Mutating a minibinder against 6,7-dimethyl-8-ribityllumazine synthase

The target is 6,7-dimethyl-8-ribityllumazine synthase, with this sequence: MAKILILESIQNEYLASKILSSVNDILEENKFTIDTISVNEPFSLLCSASTSLELHDYDGVIILGTVFKDTPLENKLIYQEILRCFCDLSVHYALPVGFGMVLATDKEAAFSSIEKKARTAAHSCVDLIKFKNQFGLIANESFARYNN

The starting minibinder is: DDDEEVEERAEELVDRVLDYFFDDADEDDEDAYINAALAVLTVASNVDGSPSIMDRARDLLSEV

All structures and binding effects here, however plausible, are computed predictions and have not been measured.

The first candidate puts alanine in place of Leu38, a residue of the binder's second helix that rests against the target's Cys87 and Val97. Checked in silico, it looks like a major downgrade from the starting design, which stays the parent. No reliable bound arrangement emerges. Alanine probably cannot reach far enough to fill this hydrophobic patch.

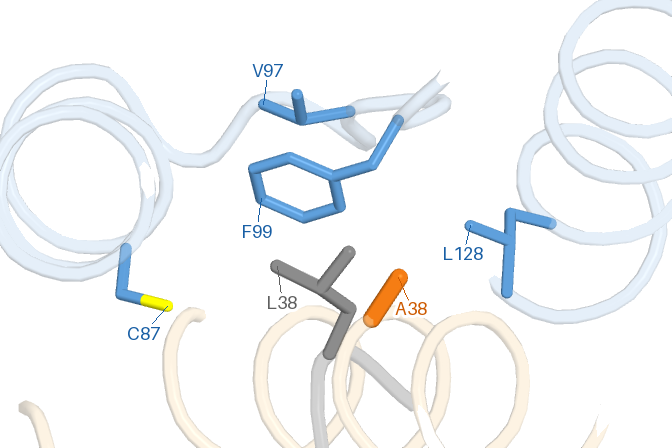
Alanine in place of Leu38 near the target's Cys87, Val97, Phe99 and Leu128, with the old side chain gray, the new one orange and target residues blue. Only one of the repeated predictions is pictured each time, with dashes for its possible hydrogen bonds; the discussion ignores those that don't recur across predictions.

Next come isoleucine in place of Leu13 and phenylalanine in place of Met54. Leu13, in the first helix, lies against the target's Phe135, while Met54, in the third, only grazes the target's Val91. If both mutations were made, predicted binding would be badly compromised. The binder finds no convincing placement. Isoleucine's branching near the backbone or phenylalanine's bulk could be responsible.

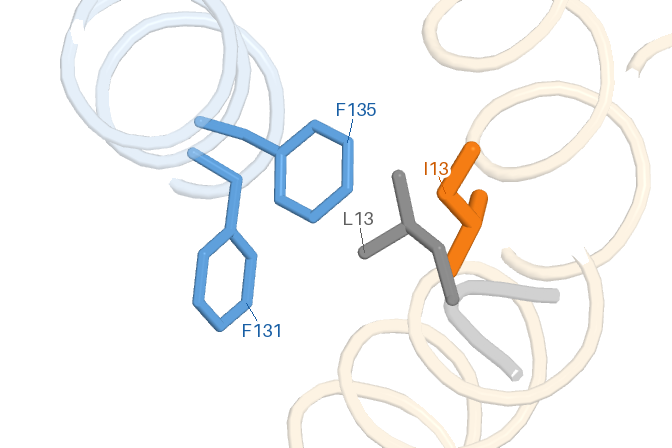
Isoleucine in place of Leu13, with the target's Phe131 and Phe135.

Another candidate has arginine in place of Leu38 and phenylalanine in place of Leu41. Both leucines touch the target's Cys87, with Leu38 also reaching its Val97 and Leu41 its Val91. Once these are introduced, the binder is predicted to be much weaker, and its position becomes uncertain. Burying a charge in the hydrophobic patch is a plausible cause, though the phenylalanine may contribute.

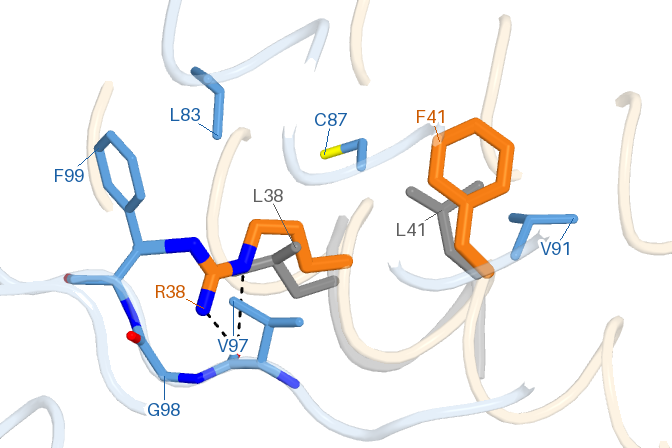
Arginine in place of Leu38 and phenylalanine in place of Leu41, with the target's Cys87, Val91, Val97 and Phe99.

Then there is methionine in place of Leu13, the contact with the target's Phe135, plus tyrosine in place of Asp31, which forms a salt bridge from the second helix to the target's Lys117. Taken as a pair, these appear to disfavor binding in the prediction. There is no dependable complex to inspect. Tyrosine cannot supply the negative charge, and methionine is floppier than leucine, so either could matter.

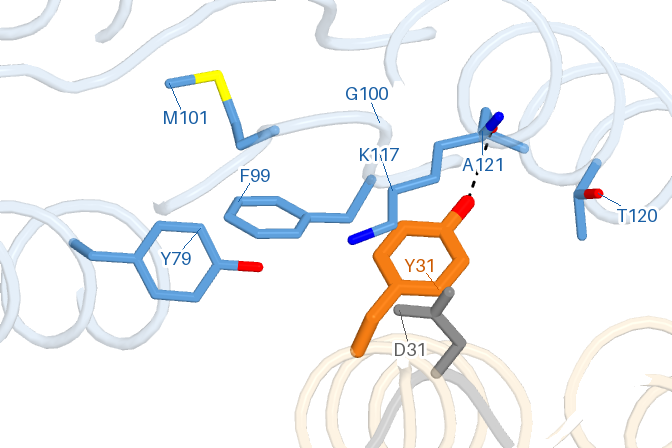
Tyrosine in place of Asp31, with the target's Tyr79, Phe99 and Lys117.

The following candidate uses valine in place of Leu41 and lysine in place of Val64. Leu41 covers the target's Cys87 and Val91, whereas Val64, the binder's last residue, only brushes the target's Tyr79, Gln80 and Leu83. If both are applied, binding is expected to drop sharply, with no clear docking position. Valine may be too short at 41, but the lysine's effect cannot be separated out.

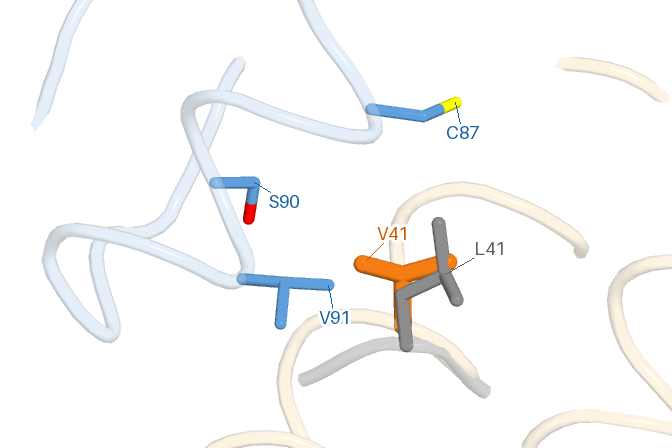
Valine in place of Leu41, with the target's Cys87, Ser90 and Val91.

Now consider serine in place of Asn46, which sits in the second helix against the target's Phe135. Checked in silico, this looks like a wash and is not carried forward. Serine touches the same ring, suggesting that either small polar side chain will do here.

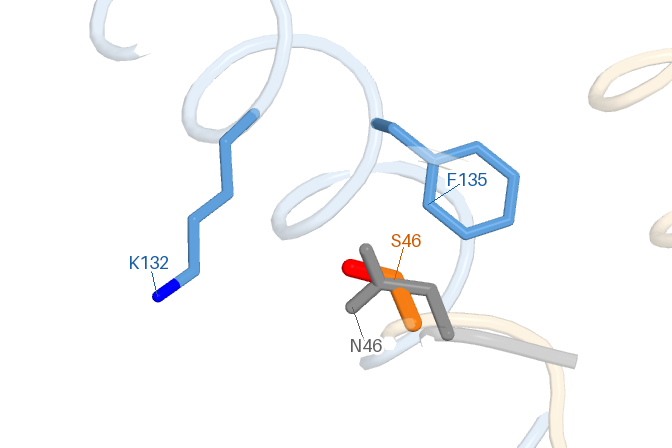
Serine in place of Asn46, with the target's Lys132 and Phe135.

Arginine in place of Phe21 comes with tyrosine in place of Ser45. Phe21, in the first helix, leans on the target's Ser124 and Leu128, and Ser45, in the second, meets the target's Ala94. If these mutations were made, modelled binding would probably suffer. The complex is poorly defined. Losing a hydrophobic ring at 21 and crowding position 45 are both possible explanations.

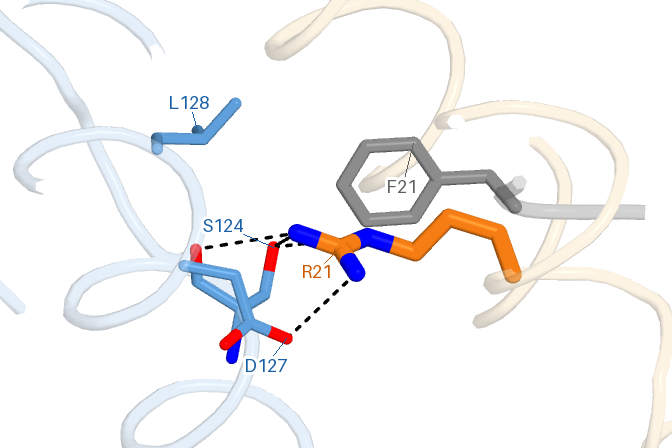
Arginine in place of Phe21, with the target's Ser124, Asp127 and Leu128.

The next mutation is histidine in place of Ile34, a second-helix residue nestled among the target's Tyr79, Leu83 and Phe99. Once it is introduced, the binder becomes far weaker by prediction and has no trustworthy placement. A flat, polar ring is probably a poor match for these largely hydrophobic neighbors.

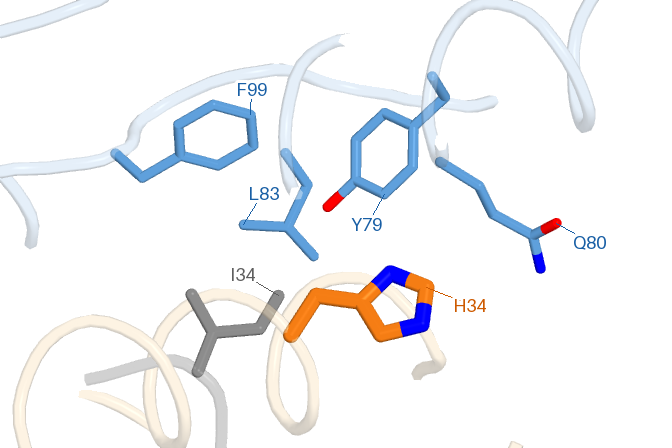
Histidine in place of Ile34, with the target's Tyr79, Gln80, Leu83 and Phe99.

Alanine in place of Leu13 is then paired with serine in place of Thr42. Leu13 contacts the target's Phe135, and Thr42, in the second helix, contacts the target's Lys132. Taken together, they appear to disfavor predicted binding, leaving the bound geometry unresolved. Alanine removes most of a hydrophobic side chain and serine only a methyl group, so position 13 is the likelier cause, though neither is tested alone.

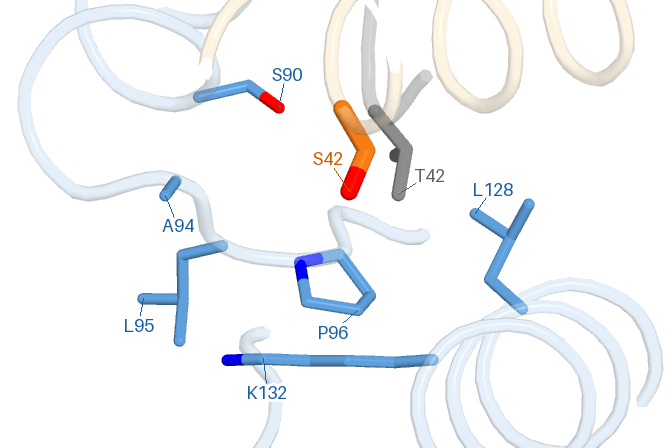
Serine in place of Thr42, with the target's Ser90, Leu95 and Lys132.

Another candidate carries tyrosine in place of Leu41, which lies across the target's Cys87 and Val91. If this is applied, predicted binding stays about flat, and the parent is retained. Tyrosine keeps both contacts and adds a hydrogen bond to the target's Arg84, while the binder's Met54 settles against the target's Val91. An exposed hydrogen bond competes with water, which may be why it brings no net gain.

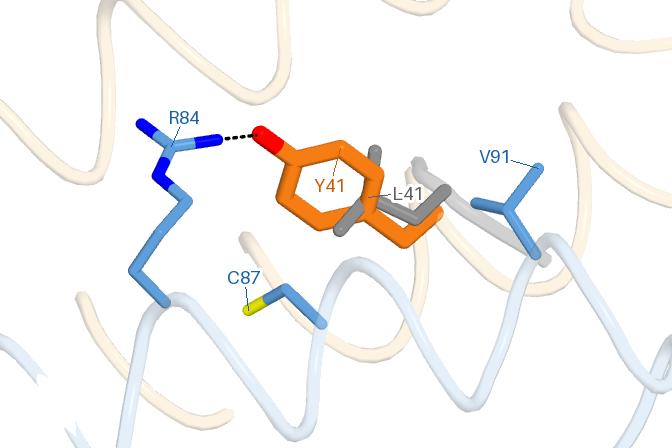
Tyrosine in place of Leu41, with the target's Arg84, Cys87 and Val91.

Next is leucine in place of Asp31, the salt-bridge partner of the target's Lys117. Checked in silico, it looks like a downgrade, with no well-defined complex. Leucine is similar in shape to aspartate but uncharged, so this single mutation suggests that the charge pairing matters.

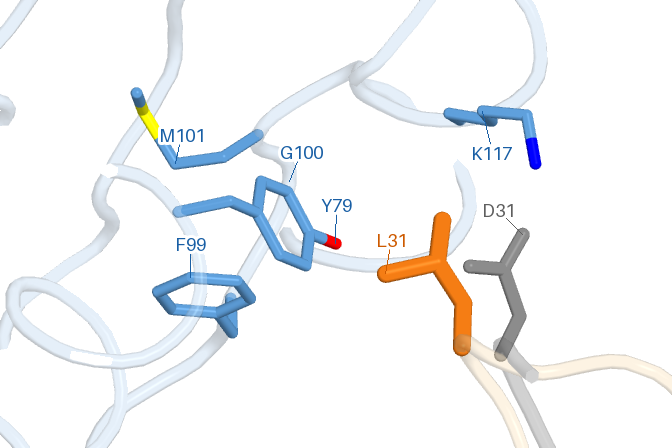
Leucine in place of Asp31, with the target's Tyr79, Phe99 and Lys117.

Methionine in place of Phe21 is combined with serine in place of Met54. Phe21 sits against the target's Ser124 and Leu128, and Met54 lightly touches the target's Val91. If both were made, binding would probably be compromised according to the prediction, which cannot place the binder securely. Methionine may be a poor substitute for a rigid ring, or serine may weaken the binder's own helix packing.

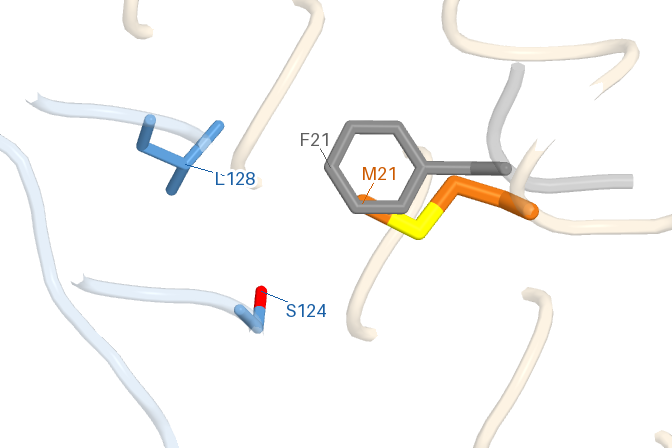
Methionine in place of Phe21, with the target's Ser124 and Leu128.

Then comes asparagine in place of Phe21, again beside the target's Ser124 and Leu128, with leucine in place of Ser45, beside the target's Ala94. Once these are introduced, the binder is expected to be weaker, and its docking is ambiguous. As with the arginine and tyrosine pair, either losing the ring or adding bulk at 45 could explain it.

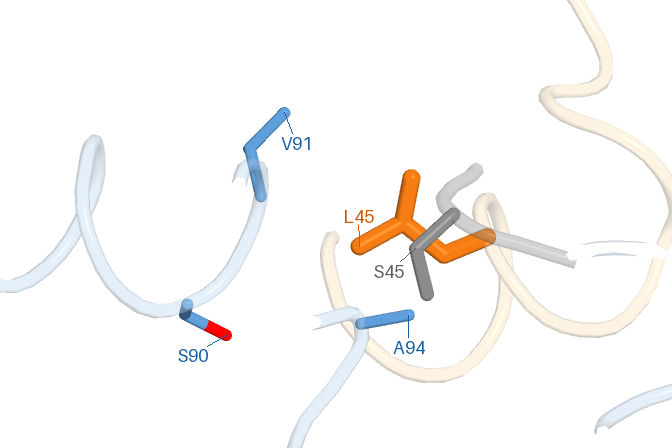
Leucine in place of Ser45, with the target's Ser90, Val91 and Ala94.

The next candidate has arginine in place of Ile34, amid the target's Tyr79, Leu83 and Phe99. Taken on its own, this appears to strongly disfavor modelled binding, and no credible complex forms. A long, charged side chain likely suits this hydrophobic site no better than histidine does.

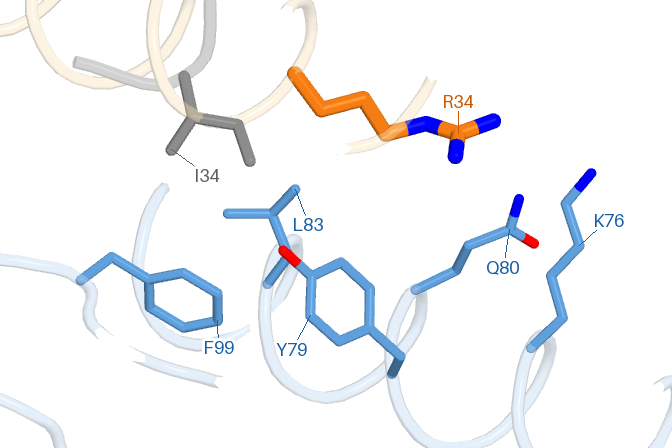
Arginine in place of Ile34, with the target's Lys76, Tyr79, Leu83 and Phe99.

Leucine in place of Ile34 follows, facing the same three target residues. If it is applied, predicted binding goes down, though less than with histidine or arginine. The binder's placement is again uncertain. Leucine has isoleucine's size and hydrophobicity but branches differently, so the site seems to select for shape as well.

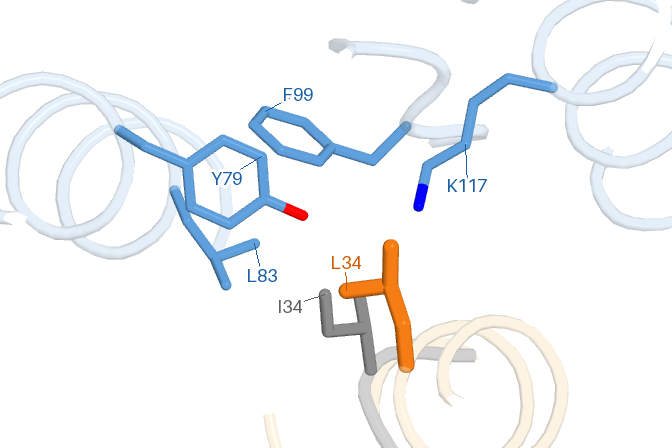
Leucine in place of Ile34, with the target's Tyr79, Leu83 and Phe99.

Another mutation is glycine in place of Asp48, a binder loop residue with no lasting contact with the target. Checked in silico, it looks like an upgrade, and this candidate becomes the parent. Glycine makes no lasting contact either, so the interface does not explain the gain. Its backbone freedom may ease the turn after the second helix.

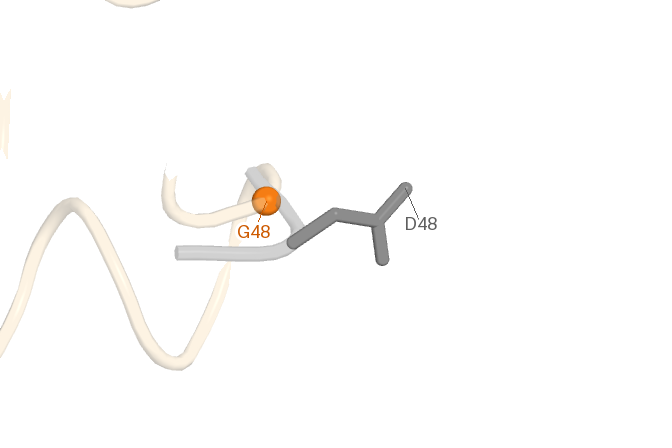
Glycine in place of Asp48, with no target residue close enough to be drawn.

On that parent, tryptophan goes in place of Leu41, the residue over the target's Cys87 and Val91. If this mutation were made, predicted binding would be severely compromised, so it is dropped. No reliable bound structure results. Since tyrosine is tolerated, the trouble is probably the wider double ring rather than aromatic character.

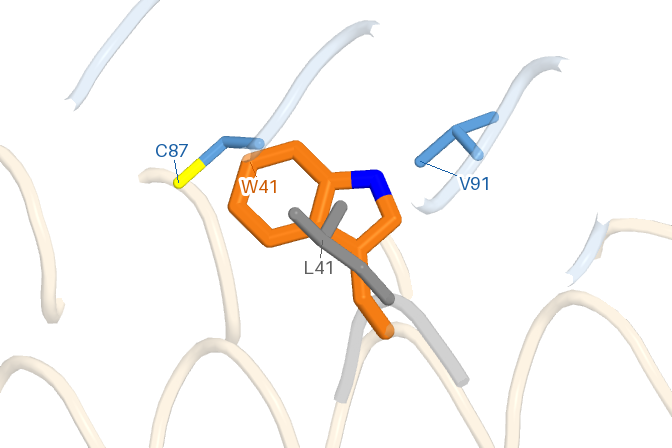
Tryptophan in place of Leu41, with the target's Cys87 and Val91.

Next is valine in place of Arg16, a first-helix residue that just skims the target's Ile138. Once it is introduced, the binder is predicted to be much tighter, and it becomes the parent, keeping Gly48. Valine itself has no steady target contact. Elsewhere, compared with the previous parent, the binder's Phe21 gains contact with the target's Ser124, its Val47 meets the target's Phe135, and its Asn46 hydrogen-bonds to the backbone of the target's Ala94. The benefit may be indirect, with removal of a long, charged side chain letting the helices seat better.

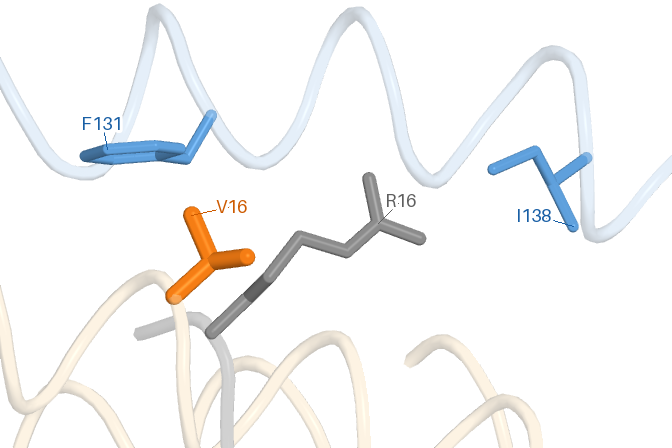
Valine in place of Arg16, with the target's Phe131 and Ile138.

Serine in place of Thr42 now comes with glycine in place of Ser45. In this parent, Thr42 touches the target's Phe135, and Ser45 touches the target's Val91 and Ala94. Taken together, the mutations appear to favor predicted binding, and both are kept.

The binder shifts on the target. Ser42 rests against the target's Leu95, hydrogen-bonds to its Lys132 and makes backbone hydrogen bonds with its Ser90 and Lys132, while Gly45 only grazes the target's Val91 and Ala94. The binder's Arg9 gains a hydrogen bond to the backbone of the target's Phe135, its Glu12 meets that residue too, and its Leu13 reaches the target's Phe131. In exchange, the binder's Val17, Phe21 and Val43 lose the target's Phe131, Leu128 and Phe135, respectively. Smaller side chains may let the second helix sit closer, but neither mutation can be credited alone. Ser42 also appeared in a losing pair with Ala13, so its partner mutation or the changed parent evidently matters.

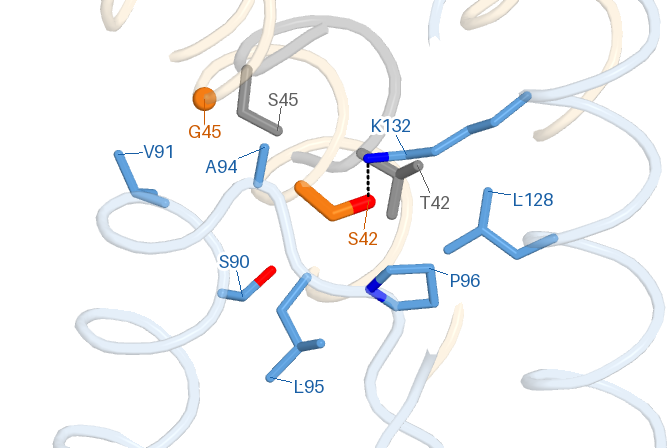
Serine in place of Thr42 and glycine in place of Ser45, with the target's Ser90, Val91, Ala94, Leu95 and Lys132.

That candidate is the best overall. It carries Val16, Ser42, Gly45 and Gly48, and is predicted to bind far better than the start, with a confidently modelled interface.

Its sequence is: DDDEEVEERAEELVDVVLDYFFDDADEDDEDAYINAALAVLSVAGNVGGSPSIMDRARDLLSEV

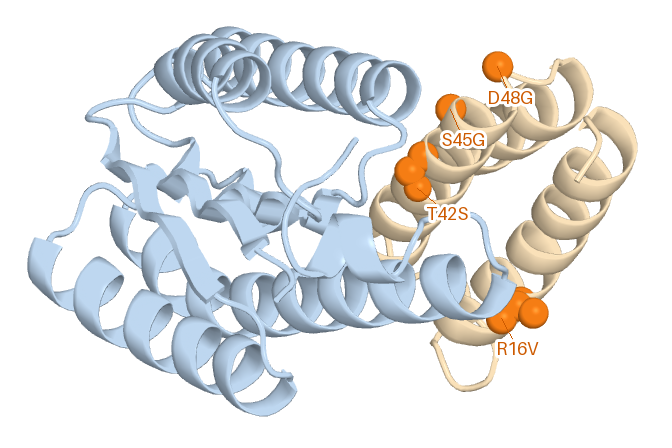
The whole final complex, with the target pale blue, the binder pale orange and side chains that differ from the start as orange spheres.

For this target, the predictions favor a well-fitted hydrophobic stripe along the binder's second helix: isoleucine at 34 against the target's Leu83 and Phe99, leucine at 38 against its Cys87, Val97 and Phe99, and leucine at 41 against its Cys87 and Val91, where tyrosine is also tolerated. They favor aspartate at 31 for the target's Lys117, small residues at 42 and 45 as a pair, and glycine in the loop at 48.

On the first helix, they favor valine over arginine at 16, which in the final complex joins Leu13 against the target's Phe131 and Phe135. The binder's Leu13 and Phe21 look worth keeping, though they are only ever changed alongside other residues. Its Tyr20 and Asn35, never varied, supply modelled hydrogen bonds to the target's Asp127 and Phe99 backbone, respectively. The changes to avoid, by these predictions, are polar, charged or differently branched side chains at 34, shrinking 38, tryptophan at 41, removing the charge at 31 and, less certainly, adding charge at 38 or bulk at 45.